Antibody Fv against a cyanobacterial blue copper protein

The starting design is an antibody Fv that sits across loops and strands of a cyanobacterial blue (type 1) copper domain-containing protein.

Target: MVRAKTIVKSLLAVVALTGLAACQTELEVPNDAVSGDGTVDENVMLNTQPTISVAMNAEGREFSLDGDEEANPTLSVPQGSMVEVTFCSTGGTHDWVVDELNVATEQVSDGDECSTVQFTADQVGEFEYYCSVGNHREEGMVGVLIVE

Starting Fv: VH: DVQLQESGPSLVKPSQTLSLTCSVTGDSNNNNLDSWIRKFPGNRLEYMGYVDEEGDTAYNPSLKSRISITRDTSKNQYYLDLNSVTTEDTATYYCANKIYYYWGQGTLVTVSA VL: DIVLTQSPATLSVTPGNSVSLSCRASQSVFTQLHWYQQKSHESPRLLIKAATQRMSGIPSRFSGSGSGTDFTLSINSVETEDFGMYFCQQNYGDGWTFGGGTKLEIK

A model of the two together, with the target as the first chain:
């Protein structure tokens, strides 16, 4: 389930396996953007950084992107991106954790509300994302997040 | 609604195995982490361990050689076996369902000769 | 093992006053830290999950804050029904632990 639907159509495409791709947010300027106070015109300053939305599911000992069956996909985001991960369980109890970025979702079970976290991908590198529940990490519930 | 109820003996002799059952009723989800917790005299809580929907377990290391948590999904029950008890195992035992944050009412088990 | 240290061990308060209870983890548990209340002869009750999220039905005088290693449960204007034991619990990974508890009692 995707939490961050509709506001701005980010490409759902988080590039896994297909090489480098920057996801860009299409910015739609609402009618209020031209208000007399000018505060909503601050949306013009959003031309700088897209928000990358990741809809991640977990079941068994595997992560997958929503709508994709690839297990534990490699995620690739540009340095400086704002990343929003919406994490849901489709079976079992899991979380999504990246130690180096100091980010962790809540633990969620199938049928629970999804957990959403945000972070800025400001460190270049390759980082493991994993499930911290039980033995899941040791059993291979791990993927790679590339920031480049 | 989910309700949990512990059942089993209230008195166990040293060196025996303490066996408890947690019966789960209501609209339960089998994807929960089925847990046991105990409260010692003096109000200290100890997480004992859980069994997950696939039968995999995680146990408190201090109990690892003596504890077994199992489940029977056909009966909506899960179980605690604690071997080789001593008087230091006297406690109120709770079953709990982590994701729903439901607790049983607790059962006092006394270990005494 | 992640050790959770709660302080103070006992807190005496006159109803109507506000209090803060501390829980410190020996290593980061991110926000996977939860607060429970246990009154005499009752099962523990979850008050706050994930450091800050008050559970449905919990009075708004309860609030939680913190992340990483330092966490606080605040109770504004303590009521007589609030007296009892308070525990923090972390569930990062598979080494889940409780703190030693804080007893909240009438002054």
């Amino acid at each position: 389930m995707v939490r961050a639907k509709t506001i701005v159509k980010s490409l759902l495409a988080v590039v896994a396996l297909t090489g480098l791709a920057a996801c860009q947010t299409e910015l739609e300027v609402p009618n209020d953007a031209v208000s007399g106070d000018g505060t909503v015109d601050e949306n013009v300053m959003l031309n700088t950084q897209p928000t990358i939305s990741v809809a991640m599911n977990a079941e068994g000992r595997e992560f997958s992107l929503d709508g994709d069956e690839e297990a534990n996909p490699t995620l690739s985001v540009p340095q400086g991106s704002m990343v929003e991960v919406t994490f849901c369980s489709t079976g079992g109890t899991h979380d999504w954790v990246v130690d180096e970025l100091n980010v962790a979702t809540e633990q969620v079970s199938d049928g629970d509300e999804c957990s959403t976290v945000q972070f800025t991908a400001d460190q270049v590198g390759e980082f493991e994302y994993y499930c911290s529940v039980g033995n899941h990490r040791e059993e291979g519930m791990v993927g790679v997040l590339i920031v480049e | 609604d989910v309700q949990l109820q512990e059942s089993g003996p209230s008195l166990v002799k040293p060196s025996q195995t303490l066996s408890l059952t947690c019966s789960v009723t209501g609209d339960s989800n089998n994807n929960n982490l089925d847990s046991w917790i105990r409260k010692f005299p003096g109000n200290r809580l100890e997480y004992m361990g859980y069994v997950d929907e696939e039968g995999d377990t995680a146990y408190n290391p201090s109990l690892k050689s003596r504890i077994s948590i199992t489940r029977d999904t056909s009966k909506n029950q899960y179980y605690l076996d604690l071997n080789s008890v001593t008087t230091e195992d006297t406690a109120t035992y709770y079953c709990a369902n982590k994701i729903y944050y439901y607790w049983g009412q607790g059962t006092l088990v006394t270990v005494s000769a | 093992d992640i050790v959770l240290t709660q302080s103070p061990a006992t807190l005496s308060v006159t109803p109507g006053n506000s209090v803060s209870l501390s829980c410190r983890a020996s290593q980061s548990v991110f926000t996977q830290l939860h607060w429970y209340q246990q009154k005499s002869h009752e099962s523990p009750r979850l008050l706050i999950k994930a450091a800050t999220q008050r559970m449905s039905g919990i009075p708004s005088r309860f609030s939680g804050s913190g992340s990483g290693t330092d966490f606080t449960l605040s109770i504004n204007s303590v009521e007589t029904e609030d007296f009892g034991m308070y525990f923090c619990q972390q569930n990062y990974g598979d080494g889940w632990t409780f703190g030693g508890g804080t007893k909240l009692e009438i002054k």

Numbering is sequential along each chain. Antibody residues are prefixed VH or VL, and all others belong to the target. VH meets the loops bearing Arg61, Gly92 and Asp110, while VL covers Val97, the stretch from Asn102 to Gln107, and Ser132. All structures and binding outcomes here are predicted, not measured. Each mutant is compared with the parent, the best design up to that point.

Mutant 1. VH Asp56Glu lengthens a CDR-H2 acid that forms a salt bridge with Arg61 and lies near the similarly charged Glu139. With this substitution, the parent is predicted to be outperformed. The bridge disappears and Glu139 remains close, so the contacts do not explain the gain. This mutant becomes the parent.

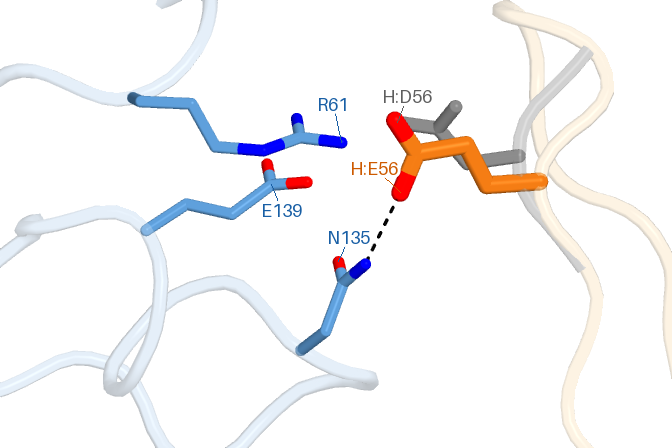
VH Asp56Glu, with the old side chain gray, the new one orange, and target residues Arg61, Asn135 and Glu139 blue. The close-ups each come from a single predicted structure, whose polar contacts are dashed; only those that persist from model to model count as bonds in the text.

Mutant 2. VL Gln32His replaces a CDR-L1 amide that hydrogen-bonds to Asp95 and the Thr105 backbone. As a result, predicted affinity decreases sharply. The histidine keeps only the Thr105 bond, while VH Asn31 loses Asp110 and VL Gly93 loses its bond to Ser132. In this setting, the ring apparently misses Asp95 and unsettles other contacts.

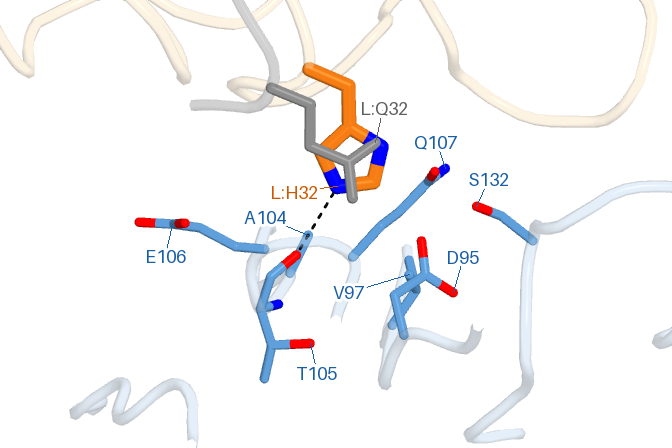
VL Gln32His among Asp95, Thr105 and Gln107.

Mutant 3. VH Glu53Trp, VL Phe30Trp, VL Lys49Asp and VL Asn91Arg alter residues that meet, respectively, Gly92, the patch around Val97 and Ala104, Glu106 and Gln107. Computed for this set: much weaker binding. No reliable placement emerges. Added bulk and an acid facing Glu106 are plausible causes, but neither is isolated.

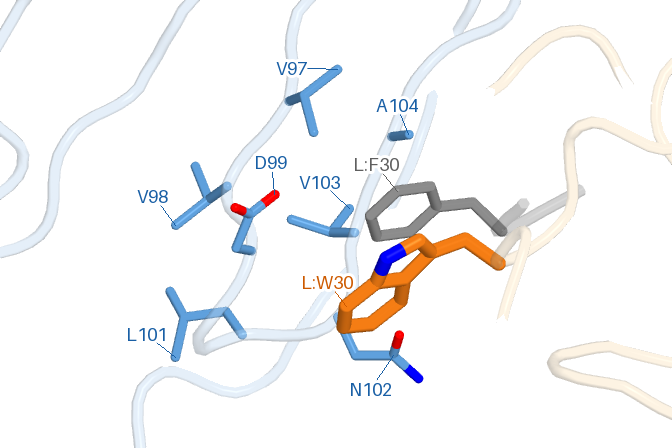
VL Phe30Trp near Val97, Asn102 and Ala104, with the mutant laid onto the parent's pose.

Mutant 4. VH Glu54Trp and VH Glu56Arg replace acids that pair with Arg61 and lie near Glu139, respectively. VL Phe30Trp and VL Gln32Tyr change the contacts with the Val97 patch, Asp95 and Thr105. Bottom line: far poorer predicted binding. The Fv docks differently, with VH Arg56 bridging to Asp95, VH Trp54 against Ser132, VL Trp30 against Glu62, and VL Tyr32 against Arg61 and Glu139. These contacts seemingly cannot replace the original ones.

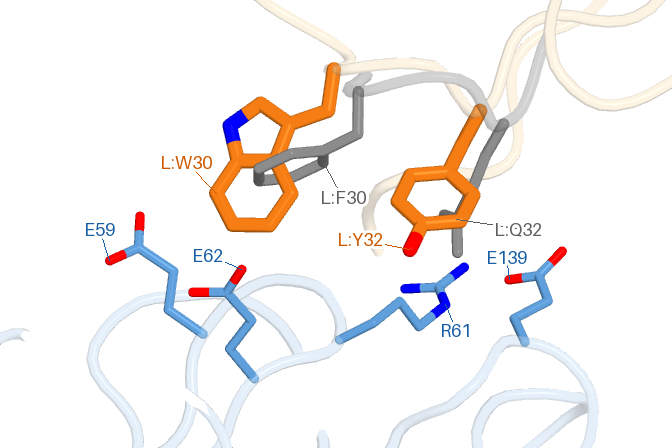
VL Phe30Trp and VL Gln32Tyr near Arg61, Glu62 and Glu139, with the parent laid onto the new pose.

Mutant 5. VL Tyr92Thr removes a CDR-L3 ring that hydrogen-bonds to Tyr130 and rests against Ser132. Carrying it, the Fv is expected to bind worse than the parent. Threonine only grazes Gln107 and Ser132, and VL Gln32 gives up Asp95 while gaining Glu106. The side chain is probably too short to fill this site.

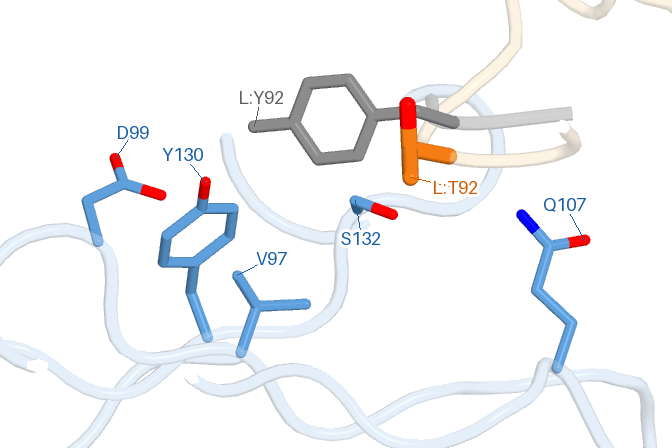
VL Tyr92Thr beside Gln107, Tyr130 and Ser132.

Mutant 6. VL Lys49Phe replaces a framework lysine that forms a salt bridge with Glu106. If it goes ahead, the parent is predicted to remain the better binder. The ring lies along Ala104, Thr105 and Glu106, and the pose shifts. VH Glu53 gains a bridge to Arg61, but VH Asn31 loses contacts with Gly92 and Asp110. Nonpolar contact seems a poor exchange for the lysine's charge.

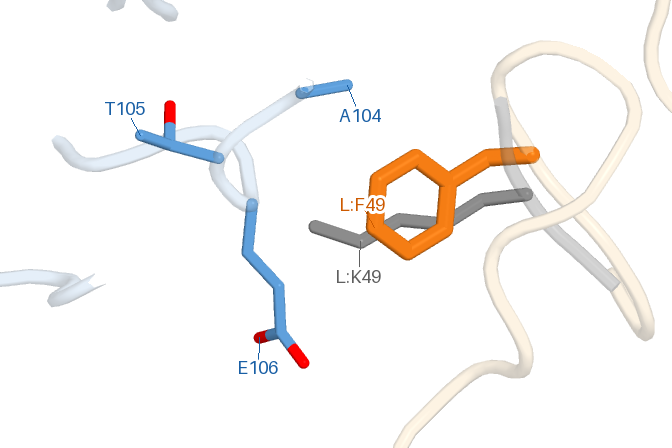
VL Lys49Phe by Ala104, Thr105 and Glu106, with the parent laid onto the new pose.

Mutant 7. VL Phe30Leu changes the CDR-L1 ring covering Val97, Asn102, Val103 and Ala104. Predicted affinity falls steeply as a result, and the Fv finds no dependable position. Leucine is also hydrophobic, so the patch probably needs phenylalanine's particular size and flat shape.

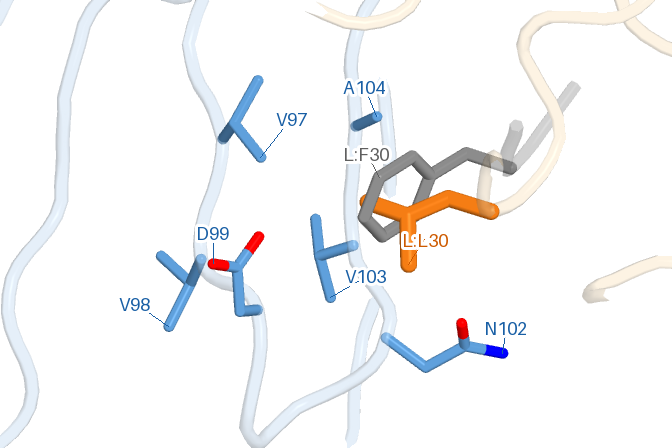
VL Phe30Leu over Val97, Asn102, Val103 and Ala104.

Mutant 8. VH Glu53Val and VH Ile99Leu alter contacts with Gly92, Thr93 and Gln107. VL Ser28Ala changes a residue brushing Asn102, and VL Tyr92Leu removes the partner of Tyr130. Computed for these substitutions: much weaker binding. VL Leu92 skims Ala104, Gln107 and Ser132, the other new residues make no lasting contact, and VL Phe30 loses Val97. The loss may be cumulative.

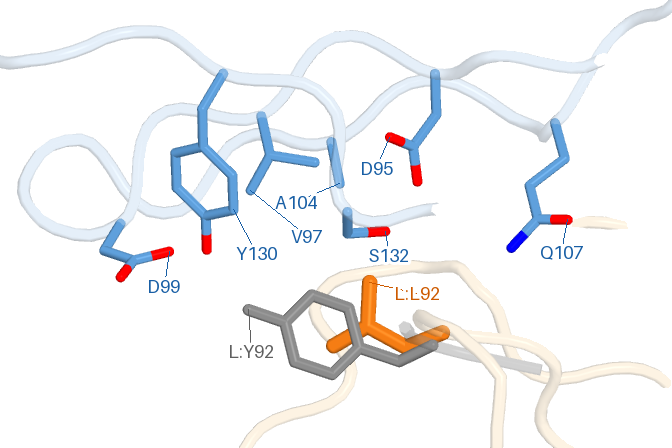
VL Tyr92Leu near Ala104, Gln107, Tyr130 and Ser132.

Mutant 9. VL Gly93Ser adds a side chain where the CDR-L3 backbone hydrogen-bonds to Ser132. The predicted bottom line: far poorer binding. The bond is gone, leaving only glancing contact, and VH Asn31 loses its close fit against Gly92. Glycine probably permits an approach or backbone shape that serine cannot.

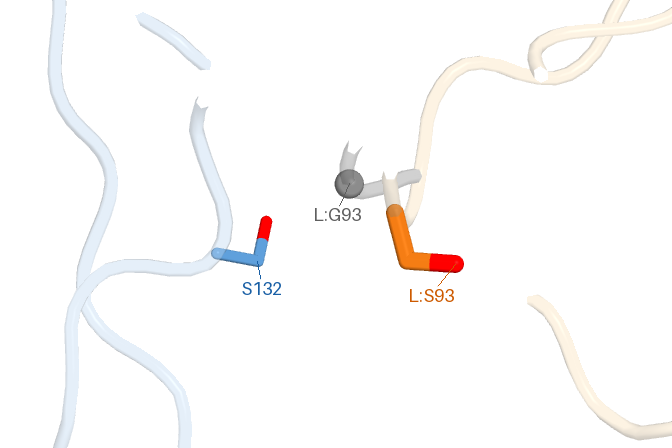
VL Gly93Ser next to Ser132.

Mutant 10. VL Gly93Tyr puts an aromatic ring at the same backbone contact with Ser132. Carrying it, the Fv is predicted to bind far worse than the parent. No credible complex forms, which again suggests there is no room for a side chain.

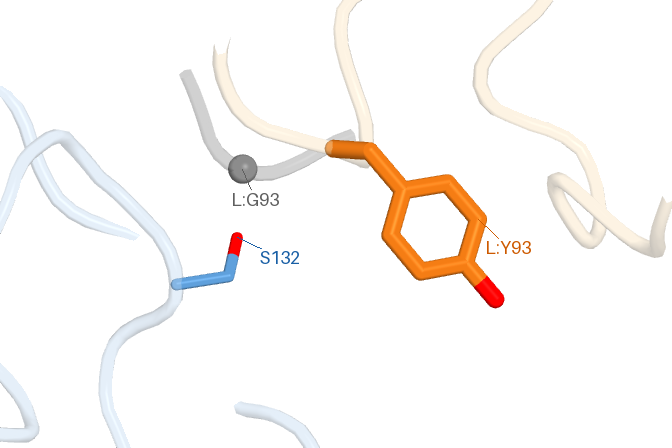
VL Gly93Tyr next to Ser132.

Mutant 11. VH Glu53Tyr replaces a CDR-H2 acid that leans against Gly92. If it is made, the parent is expected to stay the stronger binder. Tyrosine touches the same glycine, so the contacts offer no clear explanation.

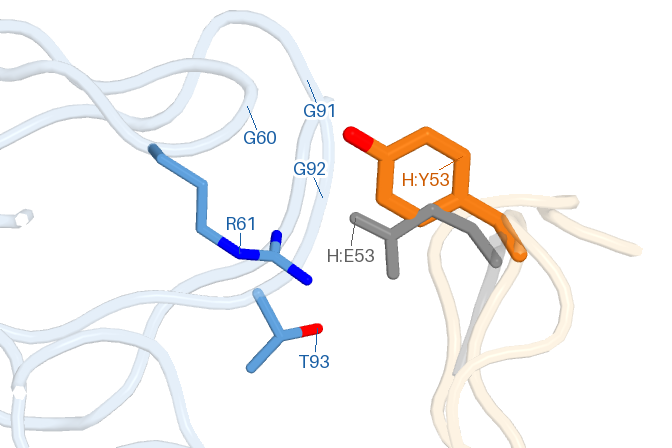
VH Glu53Tyr near Arg61, Gly92 and Thr93.

Mutant 12. VH Asn30Ser, VH Asn31Asp and VH Leu33Asn rework CDR-H1, where the first residue has no stable contact and the others engage Gly92, Thr93 and Asp110. VH Lys98Tyr replaces the CDR-H3 salt-bridge partner of Asp112. As a result, computed affinity drops heavily, and the Fv's placement is uncertain. An acid beside Asp110 and the missing lysine could both hurt at this acidic loop.

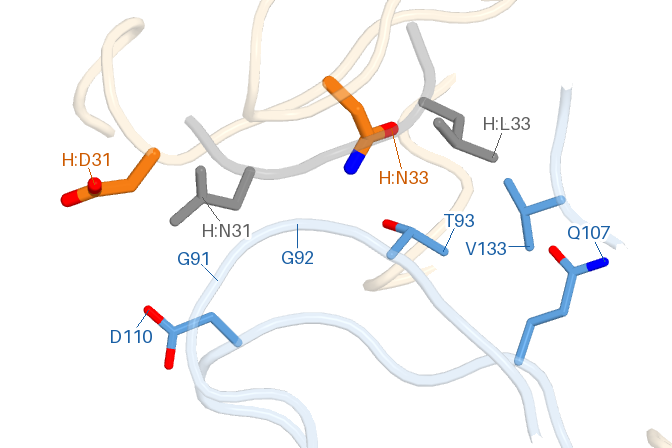
VH Asn31Asp and VH Leu33Asn near Gly92, Thr93 and Asp110, with the mutant laid onto the parent's pose.

Mutant 13. VL Thr31Ile changes a CDR-L1 residue that only just reaches Ala104. Computed for this substitution: tighter binding. Isoleucine lies along Ala104, Thr105 and Glu106, and its larger nonpolar surface probably fills unused space. The pose shifts, bringing VL Gln32 and VL Asn91 into fuller contact with Gln107. VH Asn32 takes over Gly92 as VH Asn31 loses its bonds to Thr93 and Asp110. This mutant becomes the parent.

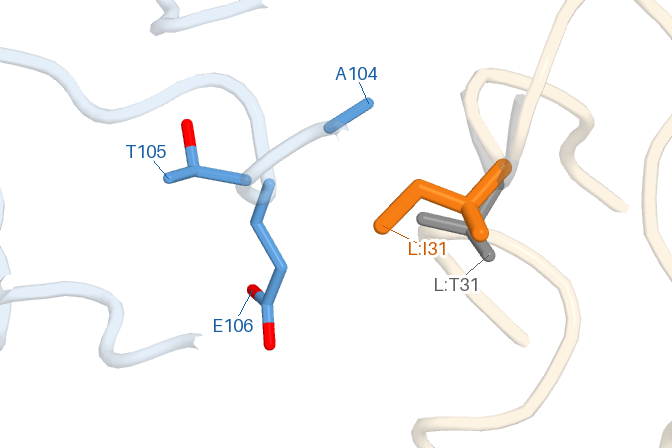
VL Thr31Ile by Ala104, Thr105 and Glu106, with the previous parent laid onto the new pose.

Mutant 14. VL Phe30Tyr and VL Ile31Leu alter the cover over the Val97 patch and Ala104 to Glu106. VL Asn91Gln and VL Tyr92Met change the hydrogen-bond partners of Gln107 and Tyr130. Bottom line, as modelled: much poorer binding. In a shifted pose, VL Tyr30 misses Val97, VL Leu31 disengages, VL Gln91 keeps only its backbone bond, and VL Met92 touches Ala104. VL Gln32 also loses Asp95. Together, these modest changes apparently spoil a close fit.

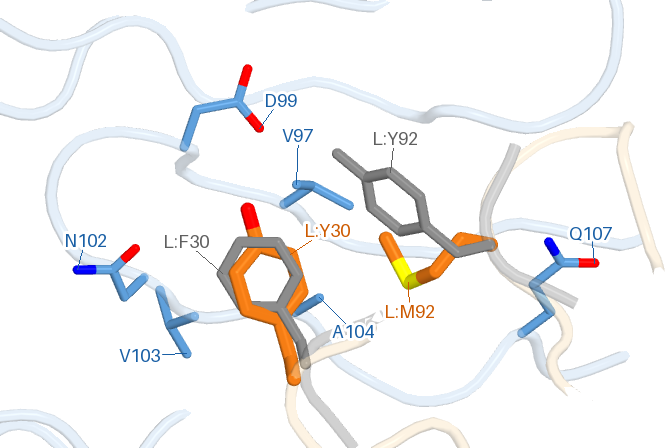
VL Phe30Tyr and VL Tyr92Met near Val97, Asn102 and Ala104, with the parent laid onto the new pose.

Mutant 15. VH Asn32Phe replaces an amide that touches Gly92 and hydrogen-bonds to Thr93. Carrying it, the Fv is predicted to bind less well than the parent. The ring rests against Ser109 instead, although VH Asn31 regains contacts with Gly92, Thr93 and Asp110. These polar loops likely suit a small hydrogen-bonding side chain better.

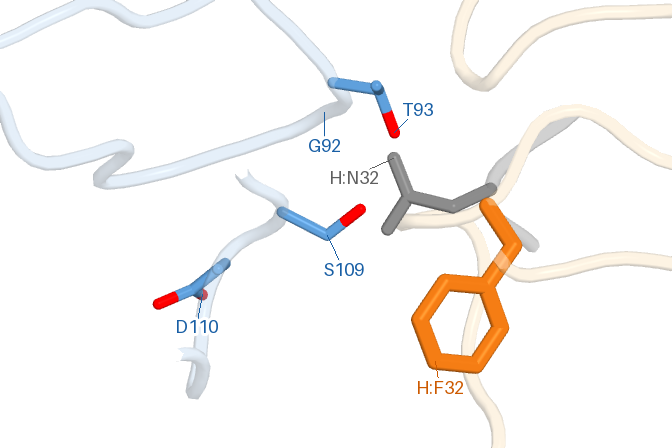
VH Asn32Phe among Gly92, Thr93, Ser109 and Asp110.

Mutant 16. VH Tyr50Ile changes a light contact with Val133 and Gly134, and VH Thr57Asn a residue with no persistent contact. VH Lys98Gln and VL Phe30Met replace the partners of Asp112 and the Val97 patch. If these go ahead, the parent is predicted to be much the better binder. No trustworthy pose results. Losing the phenylalanine could suffice, given mutant 7, but the substitutions cannot be separated.

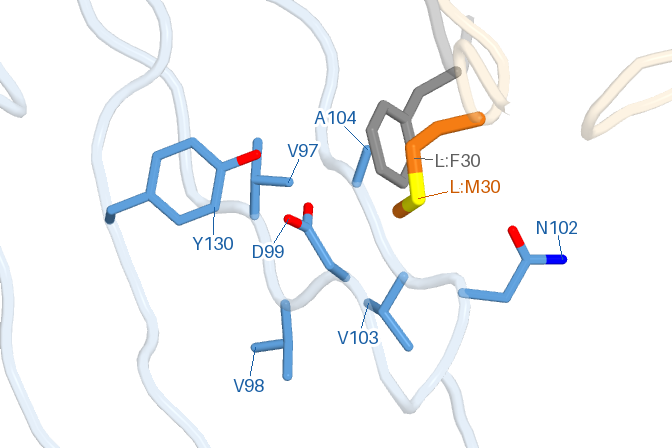
VL Phe30Met over Val97, Asp99, Asn102 and Ala104.

Mutant 17. VL Gln32His replaces the amide contacting Asp95, Thr105 and Gln107, and VL Gln53Thr a residue grazing Glu106. VL Tyr92His and VL Asp94Asn alter contacts with Tyr130, Ser132 and Gly134. As a result, predicted affinity increases. VL His32 holds both the Asp95 and Thr105 bonds, unlike in mutant 2. VL Thr53 hydrogen-bonds to Glu106, VL His92 touches Val97 and bonds to Ser132, and VL Asn94 adds a bond to Asn135. The new bonds and one less acid may help, though no substitution can be credited alone. All four are kept.

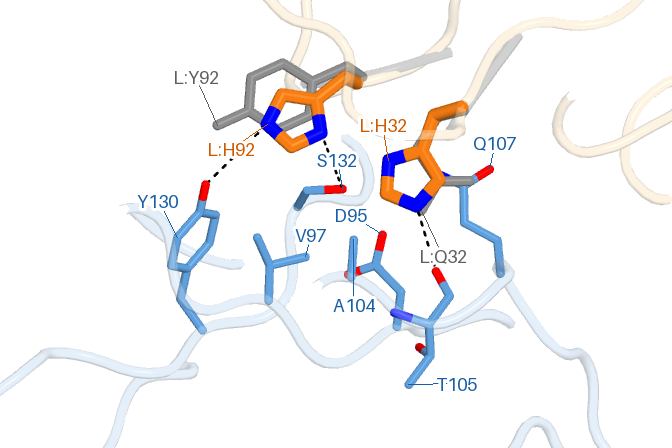
VL Gln32His and VL Tyr92His among Asp95, Val97, Thr105, Gln107 and Ser132.

Mutant 17 is the best design overall, with a confidently modelled interface and far better predicted binding than the start. It carries VH Asp56Glu and VL Thr31Ile along with its own four substitutions.

Final Fv: VH: DVQLQESGPSLVKPSQTLSLTCSVTGDSNNNNLDSWIRKFPGNRLEYMGYVDEEGETAYNPSLKSRISITRDTSKNQYYLDLNSVTTEDTATYYCANKIYYYWGQGTLVTVSA VL: DIVLTQSPATLSVTPGNSVSLSCRASQSVFIHLHWYQQKSHESPRLLIKAATTRMSGIPSRFSGSGSGTDFTLSINSVETEDFGMYFCQQNHGNGWTFGGGTKLEIK

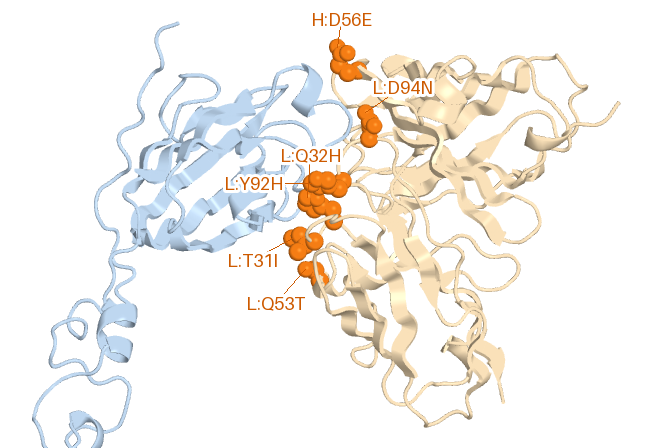
The final complex, with the target pale blue, the Fv pale orange and the side chains that differ from the start as orange spheres.

The predictions favor a closely fitted VL surface. They support phenylalanine at VL 30 over Val97 and Ala104, isoleucine at VL 31 along Thr105 and Glu106, and glycine at VL 93 for backbone bonding to Ser132. VL 92 appears to suit a polar ring, either tyrosine or histidine. VL 32 seems to need a hydrogen bond to Asp95, which histidine supplies only in some surroundings.

Around that core, the favored designs pair VL Lys49 with Glu106, VH Lys98 with Asp112 and VH Asp52 with Arg61, though only the first is tested alone. They keep glutamate at VH 53 and VH 56, and place small polar groups at VH 32, VL 53, VL 91 and VL 94. The predictions argue against replacing VL Phe30, adding a side chain at VL 93, shrinking VL 92 to threonine, or putting aromatic rings at VL 49, VH 32 or VH 53.